# Side-chain swaps in a minibinder against a Prunus RING-type E3 ubiquitin transferase

The target was a RING-type E3 ubiquitin transferase from *Prunus*, or possibly one domain of it.

Target sequence: MEACIKIEVIVDDVAEDDEVQPAFVPASKSAIEKLERVRVETAGVCCSVCIAEIAVGSEGRGLPCSHIYHEACIVEWLEKSHFCPLCRFSLPA

Starting binder sequence: QRIRKRFYFPMSANPYKILRLLAKELGMLSFIIEKNMKKIHSKKDFLEFLIKMSKNHKDVKVEIQ

Modelled complex:
């Protein structure tokens, strides 16, 4: 018997006719440059941008909300959106 | 405000068609789909991505029925 895939998402309700917005606003260069360097010392820390583990012993980047990412991943993200990918913590734009 | 959308697909559906549809419907999360789309080469990769995405993003829930 063939299975089905059910996908539920929660999205922002954007009124297409009344709200003309850029999709997202990048973080400031200063905010990106000031990201904390974080050495990952435990297994299982996952970068939610690339959906992959950050290797134990390697260096990631932490946001002020304490979420941790690969440097390249979070820099690319923040160049498009100044919000944390996980909790929407707002960095300076 | 925040709203819930539900999508249903048979297991035989083309993964790339599903991913493109989801990317059109998602705000900031569409970036994550597009960044990871290049890594998906099989049905197994697709299902693994969906499960991992739901574990990493509470705004996405995936259920295989």
């Amino acid at each position: 018997m063939e299975a089905c895939i059910k996908i539920e998402v929660i999205v922002d309700d954007v009124a297409e006719d009344d709200e003309v917005q850029p999709a997202f606003v990048p973080a400031s260069k200063s905010a990106i440059e000031k990201l904390e360097r974080v050495r990952v010392e435990t297994a299982g820390v996952c970068c939610s941008v690339c959906i992959a583990e950050i290797a134990v012993g390697s260096e990631g980047r932490g946001l002020p909300c304490s979420h941790i990412y690969h440097e390249a991943c979070i820099v690319e993200w923040l160049e498009k959106s100044h919000f944390c990918p996980l909790c929407r913590f707002s960095l300076p734009a | 405000q925040r709203i819930r959308k539900r999508f249903y697909f048979p297991m035989s559906a083309n993964p790339y068609k599903i991913l493109r549809l989801l990317a059109k419907e998602l705000g900031m999360l569409s970036f994550i789909i597009e960044k990871n789309m290049k890594k998906i080469h099989s049905k197994k990769d697709f299902l693994e991505f969906l499960i991992k995405m739901s574990k990493n993003h509470k705004d996405v829930k995936v259920e295989i029925q």

All structures, and the consequences of every swap, were predicted by computation and not measured.

## His57 to Tyr

Swapping the binder's loop residue His57 to Tyr was computed to be favorable. Histidine had hydrogen-bonded to the backbone of target Ser48. Tyrosine kept that bond, added one to the serine's side chain, and rested against target Ser48, Pro85 and Leu86. Its longer, hydroxyl-tipped ring probably suited this partly polar, partly hydrophobic site. The variant became the parent for subsequent swaps.

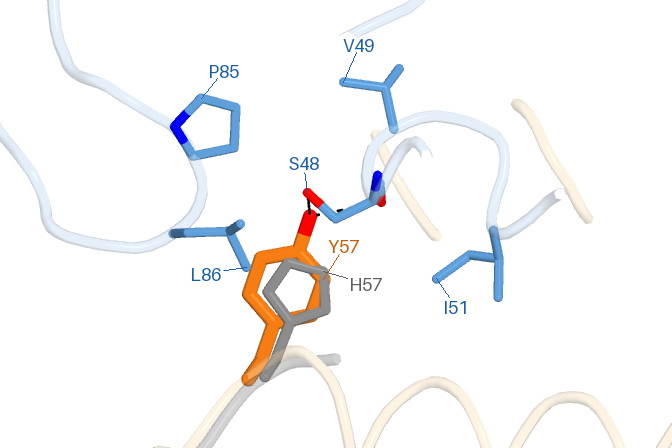
Binder His57 (gray) to Tyr (orange), with target Ser48, Val49, Ile51, Pro85 and Leu86 in blue. Each close-up shows one of several predicted models, with close polar atoms joined by dashes; the text goes by what most predictions agree on, which may be fewer bonds.

## Leu29 to Phe

In the binder's second helix, Leu29 to Phe was computed to be unfavorable. Leucine had grazed target Trp77, whereas phenylalanine found no stable partner on the target. Binder Val60 gained contact with target Val9, but binder Ile32 lost target Val49, suggesting that the ring disturbed the helix's seating. The parent was retained.

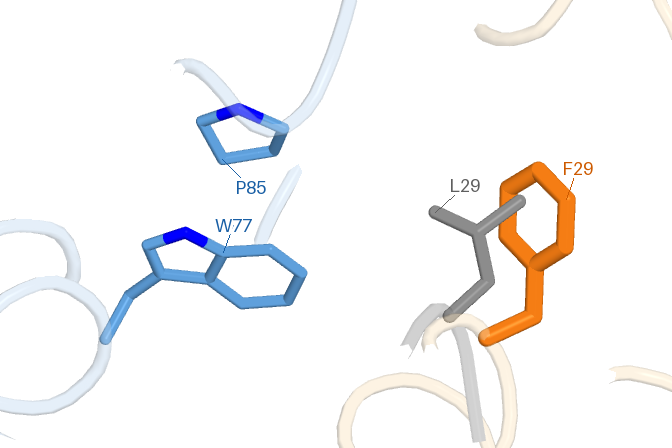
Leu29 to Phe, with target Trp77 and Pro85.

## Phe9 to Trp, Leu22 to Met and Leu29 to Ile

Together, Phe9 to Trp, Leu22 to Met and Leu29 to Ile were computed to be neutral and were not kept. In the binder's first strand, Trp9 preserved the backbone bond to target Ile5 while shifting its packing from target Ile7 to Ile5. Met22, in the first helix, still met target Ile7, and Ile29 reached target Val9. This hydrophobic stretch apparently accepted alternative nonpolar partners.

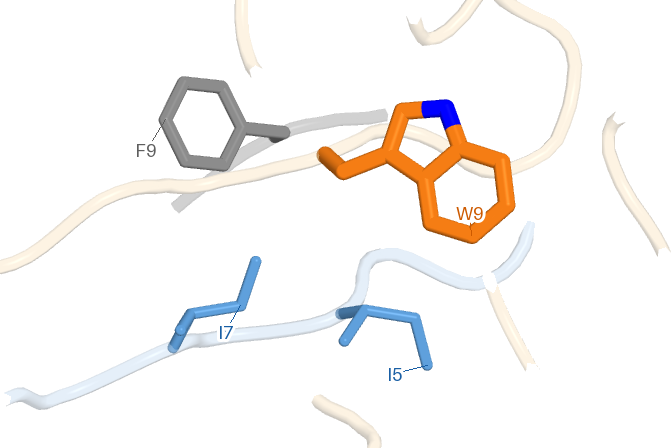
Phe9 to Trp, with target Ile5 and Ile7.

## Lys61 to Arg

Lys61 to Arg, in the binder's second strand, made no appreciable computed difference, and the parent stood. Both residues bonded to target Glu8 through the backbone, an interaction that need not depend on which basic side chain is present.

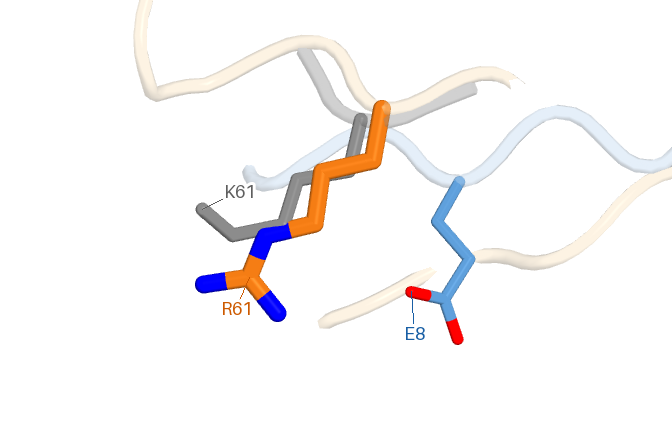
Lys61 to Arg, with target Glu8.

## Ile3 to Phe, Ser12 to His and Leu22 to Tyr

The variant combining Ile3 to Phe, Ser12 to His and Leu22 to Tyr was computed to be strongly unfavorable and was discarded. In the parent, Ile3 had lain against target Val11 and Asp13, loop residue Ser12 had hydrogen-bonded to target Glu2, and Leu22 had touched target Ile7. The variant could not be placed reliably on the target. Crowding by the larger rings was plausible, but no single swap could be blamed.

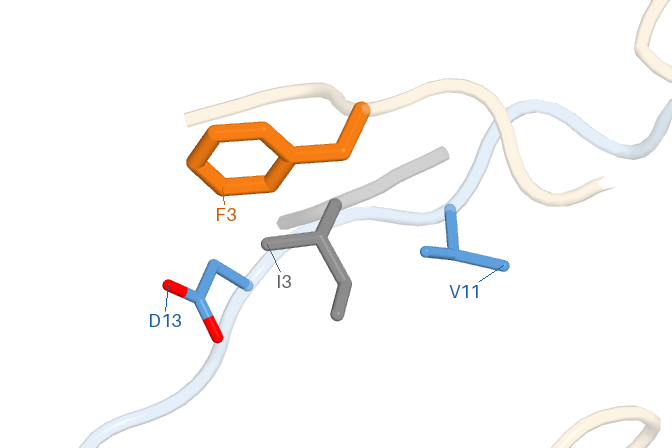
Ile3 to Phe, with target Val11 and Asp13.

## Met28 to Phe

A favorable effect was computed for Met28 to Phe, in the binder's second helix. Methionine had contacted target Phe24, Trp77 and Ser81. Phenylalanine retained Trp77 and exchanged the others for target Ala23, Phe83, Pro85 and Arg88, while binder Met53 gained contact with target Ile51. A broad, rigid ring probably fitted these aromatic and proline surfaces better than a flexible chain. Phe28 was carried forward.

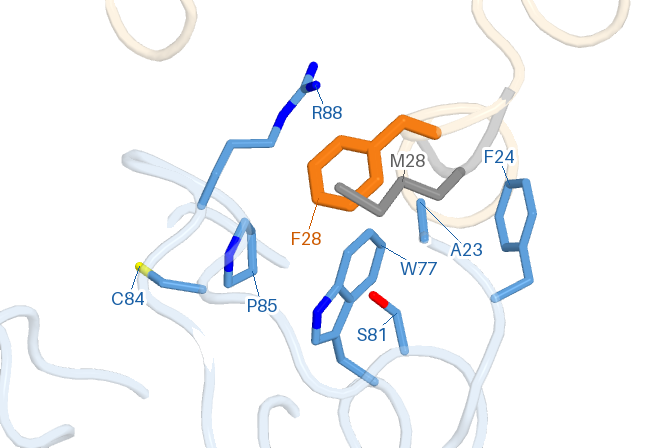
Met28 to Phe, with target Ala23, Phe24, Trp77, Ser81, Pro85 and Arg88.

## Gln1 to Tyr and Phe9 to Val

Pairing Gln1 to Tyr with Phe9 to Val was computed to be highly unfavorable, so neither was adopted. Both positions kept their backbone bonds, and the terminal tyrosine added packing against target Asp13. Valine, however, no longer reached target Ile7, and binder Arg2 and Asp59 lost contacts with target Ile10. Removing the ring at position 9 was a plausible cause, although it was not tested alone.

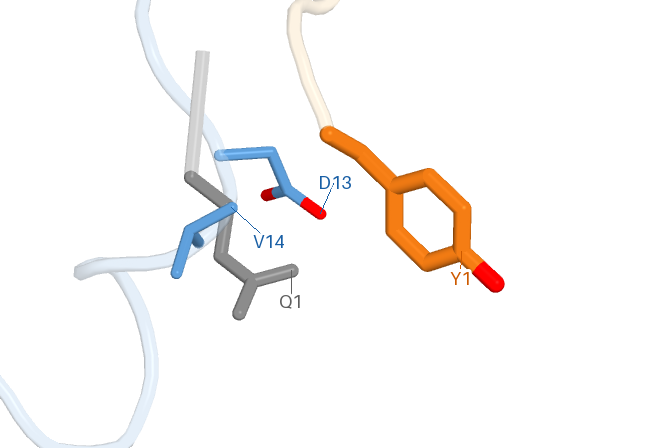
Gln1 to Tyr, with target Asp13 and Val14 and the old binder superimposed on the new pose.

## Ile3 to Ser

Ile3 to Ser, in the binder's first strand, was computed to be neutral. Serine gave up packing against target Val11 and Asp13 but preserved the backbone bond to Val11, suggesting that strand pairing mattered more here than side-chain burial. The parent kept isoleucine.

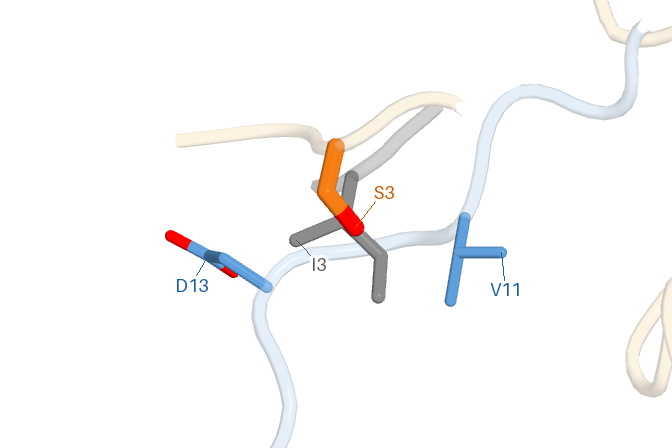
Ile3 to Ser, with target Val11 and Asp13.

## Arg6 to Lys and Tyr57 to Phe

The computed effect of Arg6 to Lys with Tyr57 to Phe was unfavorable, leaving the parent unchanged. In the first strand, lysine still touched target Glu8 but lacked arginine's salt bridge to it. Phenylalanine, having no hydroxyl, lost the hydrogen bonds to target Ser48, and also the contact with target Pro85. Either polar loss could have contributed.

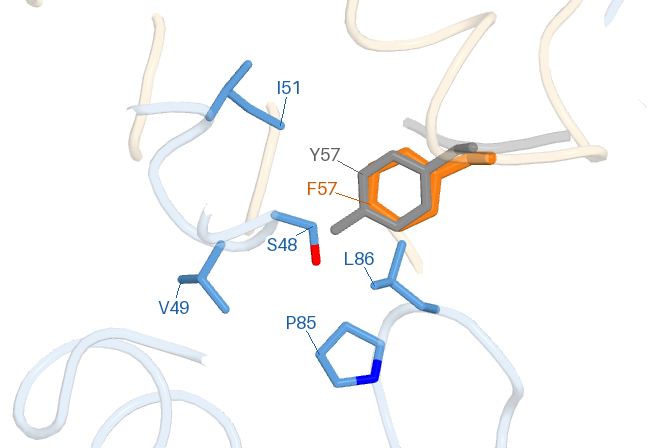
Tyr57 to Phe, with target Ser48, Pro85 and Leu86.

## Val60 to Asp

Val60 to Asp, in the binder's second strand, was computed to be strongly unfavorable and was dropped. Valine had only brushed target Glu8 and Val9, and aspartate brushed these and Ile10, so the contacts did not explain the result. Aspartate's poor strand propensity, or the cost of a charge near hydrophobic residues, may have been responsible.

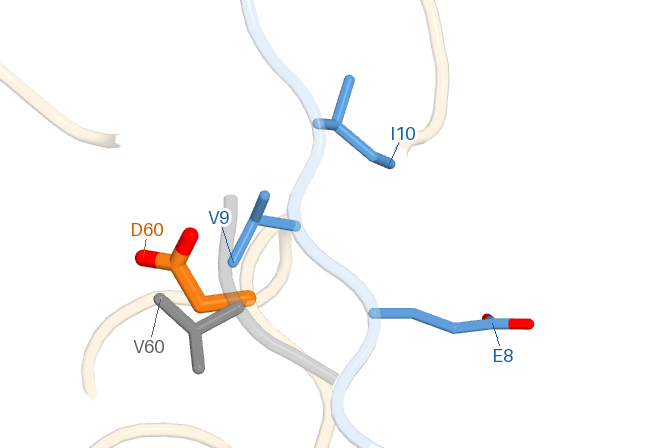
Val60 to Asp, with target Glu8, Val9 and Ile10.

## Phe46 to Tyr and Leu50 to Phe

In the binder's third helix, Phe46 to Tyr with Leu50 to Phe was computed to be very unfavorable. The positions still met target Ile5 and Ile7, respectively, although binder Met53 lost target Ile51. These modest changes hardly accounted for the decline; the added hydroxyl or bulk may have strained the packing. Neither swap was kept.

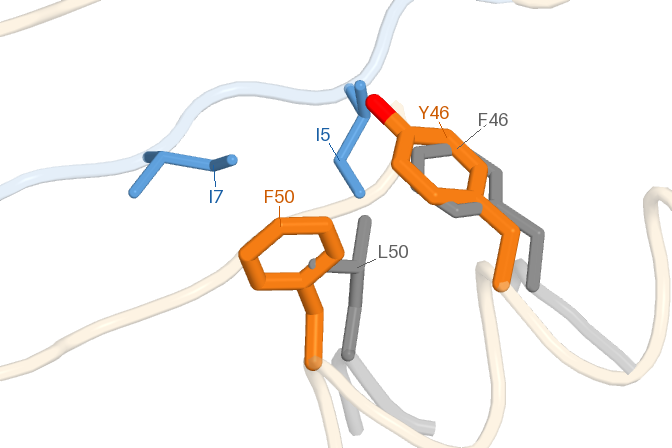
Phe46 to Tyr and Leu50 to Phe, with target Ile5 and Ile7.

## Lys5 to Thr and Gly27 to Pro

Lys5 to Thr with Gly27 to Pro was computed to be favorable, giving a new parent. Threonine kept the backbone bond to target Val9 but lost lysine's contact with target Val11. Proline, like glycine, only skimmed target Phe24. Elsewhere, binder Phe7 and Glu25 gained packing against target Val9, while binder Arg2 and Ile3 lost contacts. The contacts offered no clear explanation, though proline may have stiffened the start of the second helix, and threonine generally suits strands.

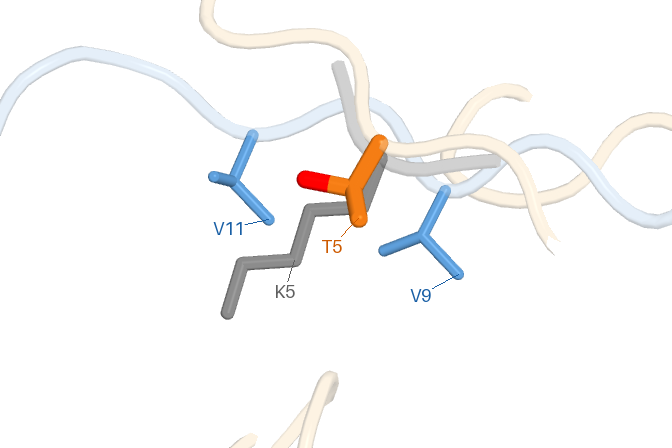
Lys5 to Thr, with target Val9 and Val11.

## Phe31 to Gln

A strongly unfavorable outcome was computed for Phe31 to Gln, in the binder's second helix. The ring had lain against target Glu76, Trp77 and Lys80, and with glutamine no dependable complex was predicted. A polar amide presumably could not replace its packing against the tryptophan and the aliphatic stems of the charged residues. Phe31 stayed.

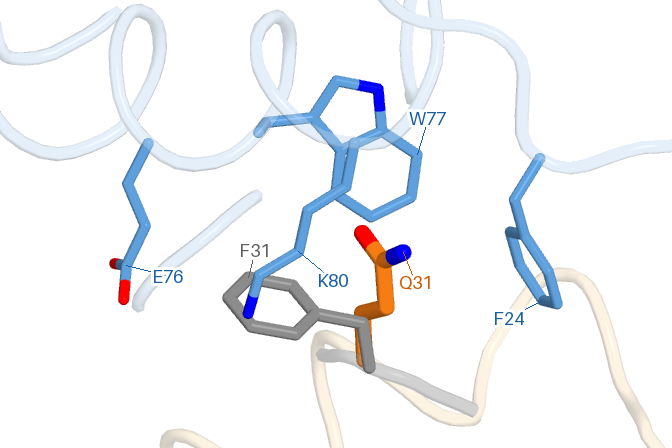
Phe31 to Gln, with target Phe24, Glu76, Trp77 and Lys80.

## Leu47 to Phe

Leu47 to Phe, in the binder's third helix, was computed to be neutral and was not adopted. Either side chain contacted target Ile5, so the extra bulk seemed tolerated without offering anything new.

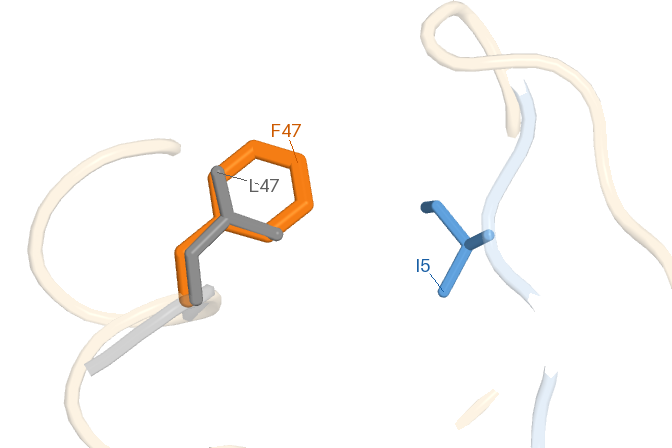
Leu47 to Phe, with target Ile5.

## Glu63 to Asp

Shortening the binder's Glu63 to Asp left the computed outcome essentially unchanged. This second-strand residue lost its packing against target Lys6 but maintained their backbone bond, again suggesting that the main chain did most of the work. The parent kept glutamate.

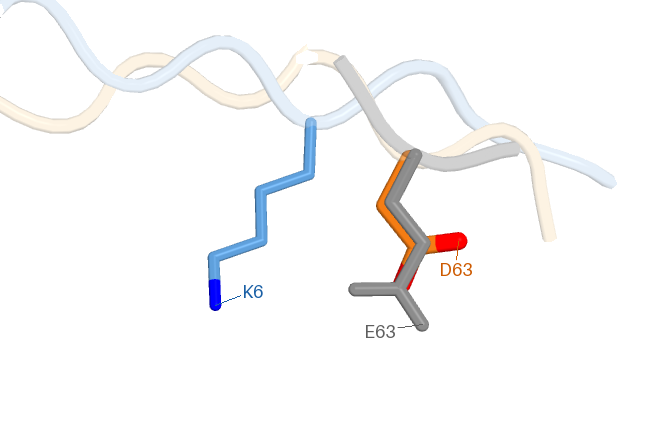
Glu63 to Asp, with target Lys6.

## Thr5 to Arg, Met53 to Phe and Asp59 to Glu

Combining Thr5 to Arg, Met53 to Phe and Asp59 to Glu was computed to be favorable, and all three entered the parent. Arg5 kept the backbone bond to target Val9, so threonine was evidently not required. Phe53, in the third helix, touched target Ile51 more lightly than methionine had. Loop residue Glu59 preserved the backbone bond to target Ile10 and the salt bridge to target Arg88. Binder Ile32 gained target Pro85, hinting at a small repositioning, but the improvement could not be assigned to any one swap.

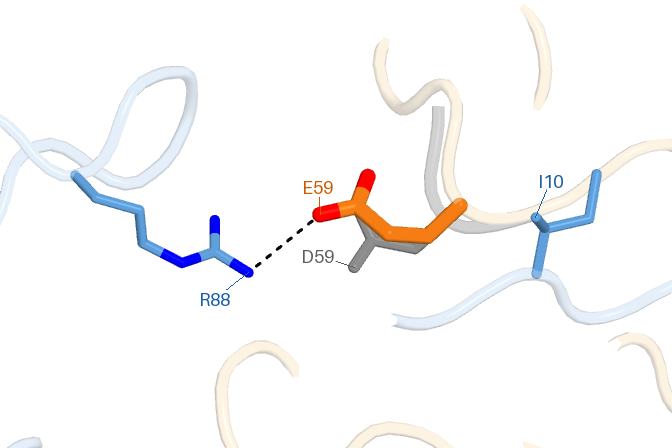
Asp59 to Glu, with target Ile10 and Arg88.

## Leu22 to Asn

Leu22 to Asn was computed to be highly unfavorable and was rejected. In this parent, the first-helix leucine made only glancing contact with target Ile7 and Val9, yet the variant had no reliably predicted placement. Leucine may have supported the binder's hydrophobic core beside the interface. That reading fitted the earlier combined variants, in which methionine was tolerated and the larger, more polar tyrosine accompanied a steep decline.

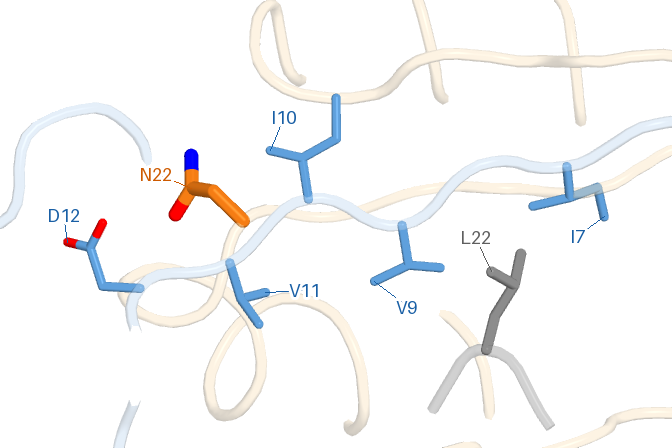
Leu22 to Asn, with the variant superimposed on the parent's pose beside target Ile7, Val9 and Val11.

## The resulting design and the target's preferences

The best design overall carried Lys5 to Arg (by way of Thr), Gly27 to Pro, Met28 to Phe, Met53 to Phe, His57 to Tyr and Asp59 to Glu. It was computed to be far more favorable than the start, with a confidently predicted interface.

Final binder sequence: QRIRRRFYFPMSANPYKILRLLAKELPFLSFIIEKNMKKIHSKKDFLEFLIKFSKNYKEVKVEIQ

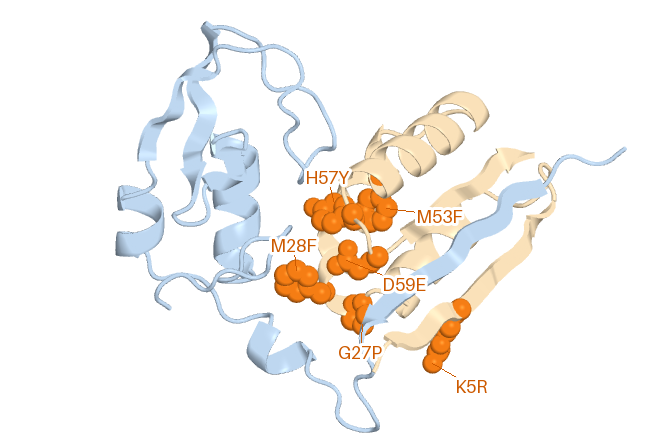
The whole final complex, with the target pale blue, the binder pale orange and the side chains that differ from the start as orange spheres.

The predictions favored a binder whose two strands paired with either edge of the target strand running from Cys4 to Asp12. Backbone bonds appeared to matter more than side-chain identity at binder positions 3, 61 and 63. Target Ile5, Ile7 and Val9 were best served by hydrophobic cover, with an aromatic residue at binder position 9, Phe46, Leu50, and leucine or phenylalanine at 47.

On the target's neighboring helix and loops, the clearest preferences were for phenylalanine at binder positions 28 and 31, around target Trp77, and for tyrosine at 57, which combined packing with hydrogen bonds to target Ser48. The favored designs also retained salt bridges from binder Arg6 to target Glu8 and from an acidic residue at 59 to target Arg88.

The predictions argued against polar replacements for binder Leu22, Phe31 and Val60, even where direct contact was light, and against phenylalanine at 29. Less certainly, because the swaps came in combination, they also disfavored shrinking Phe9, enlarging Phe46 and Leu50 together, and giving up the polar contacts of Arg6 and Tyr57.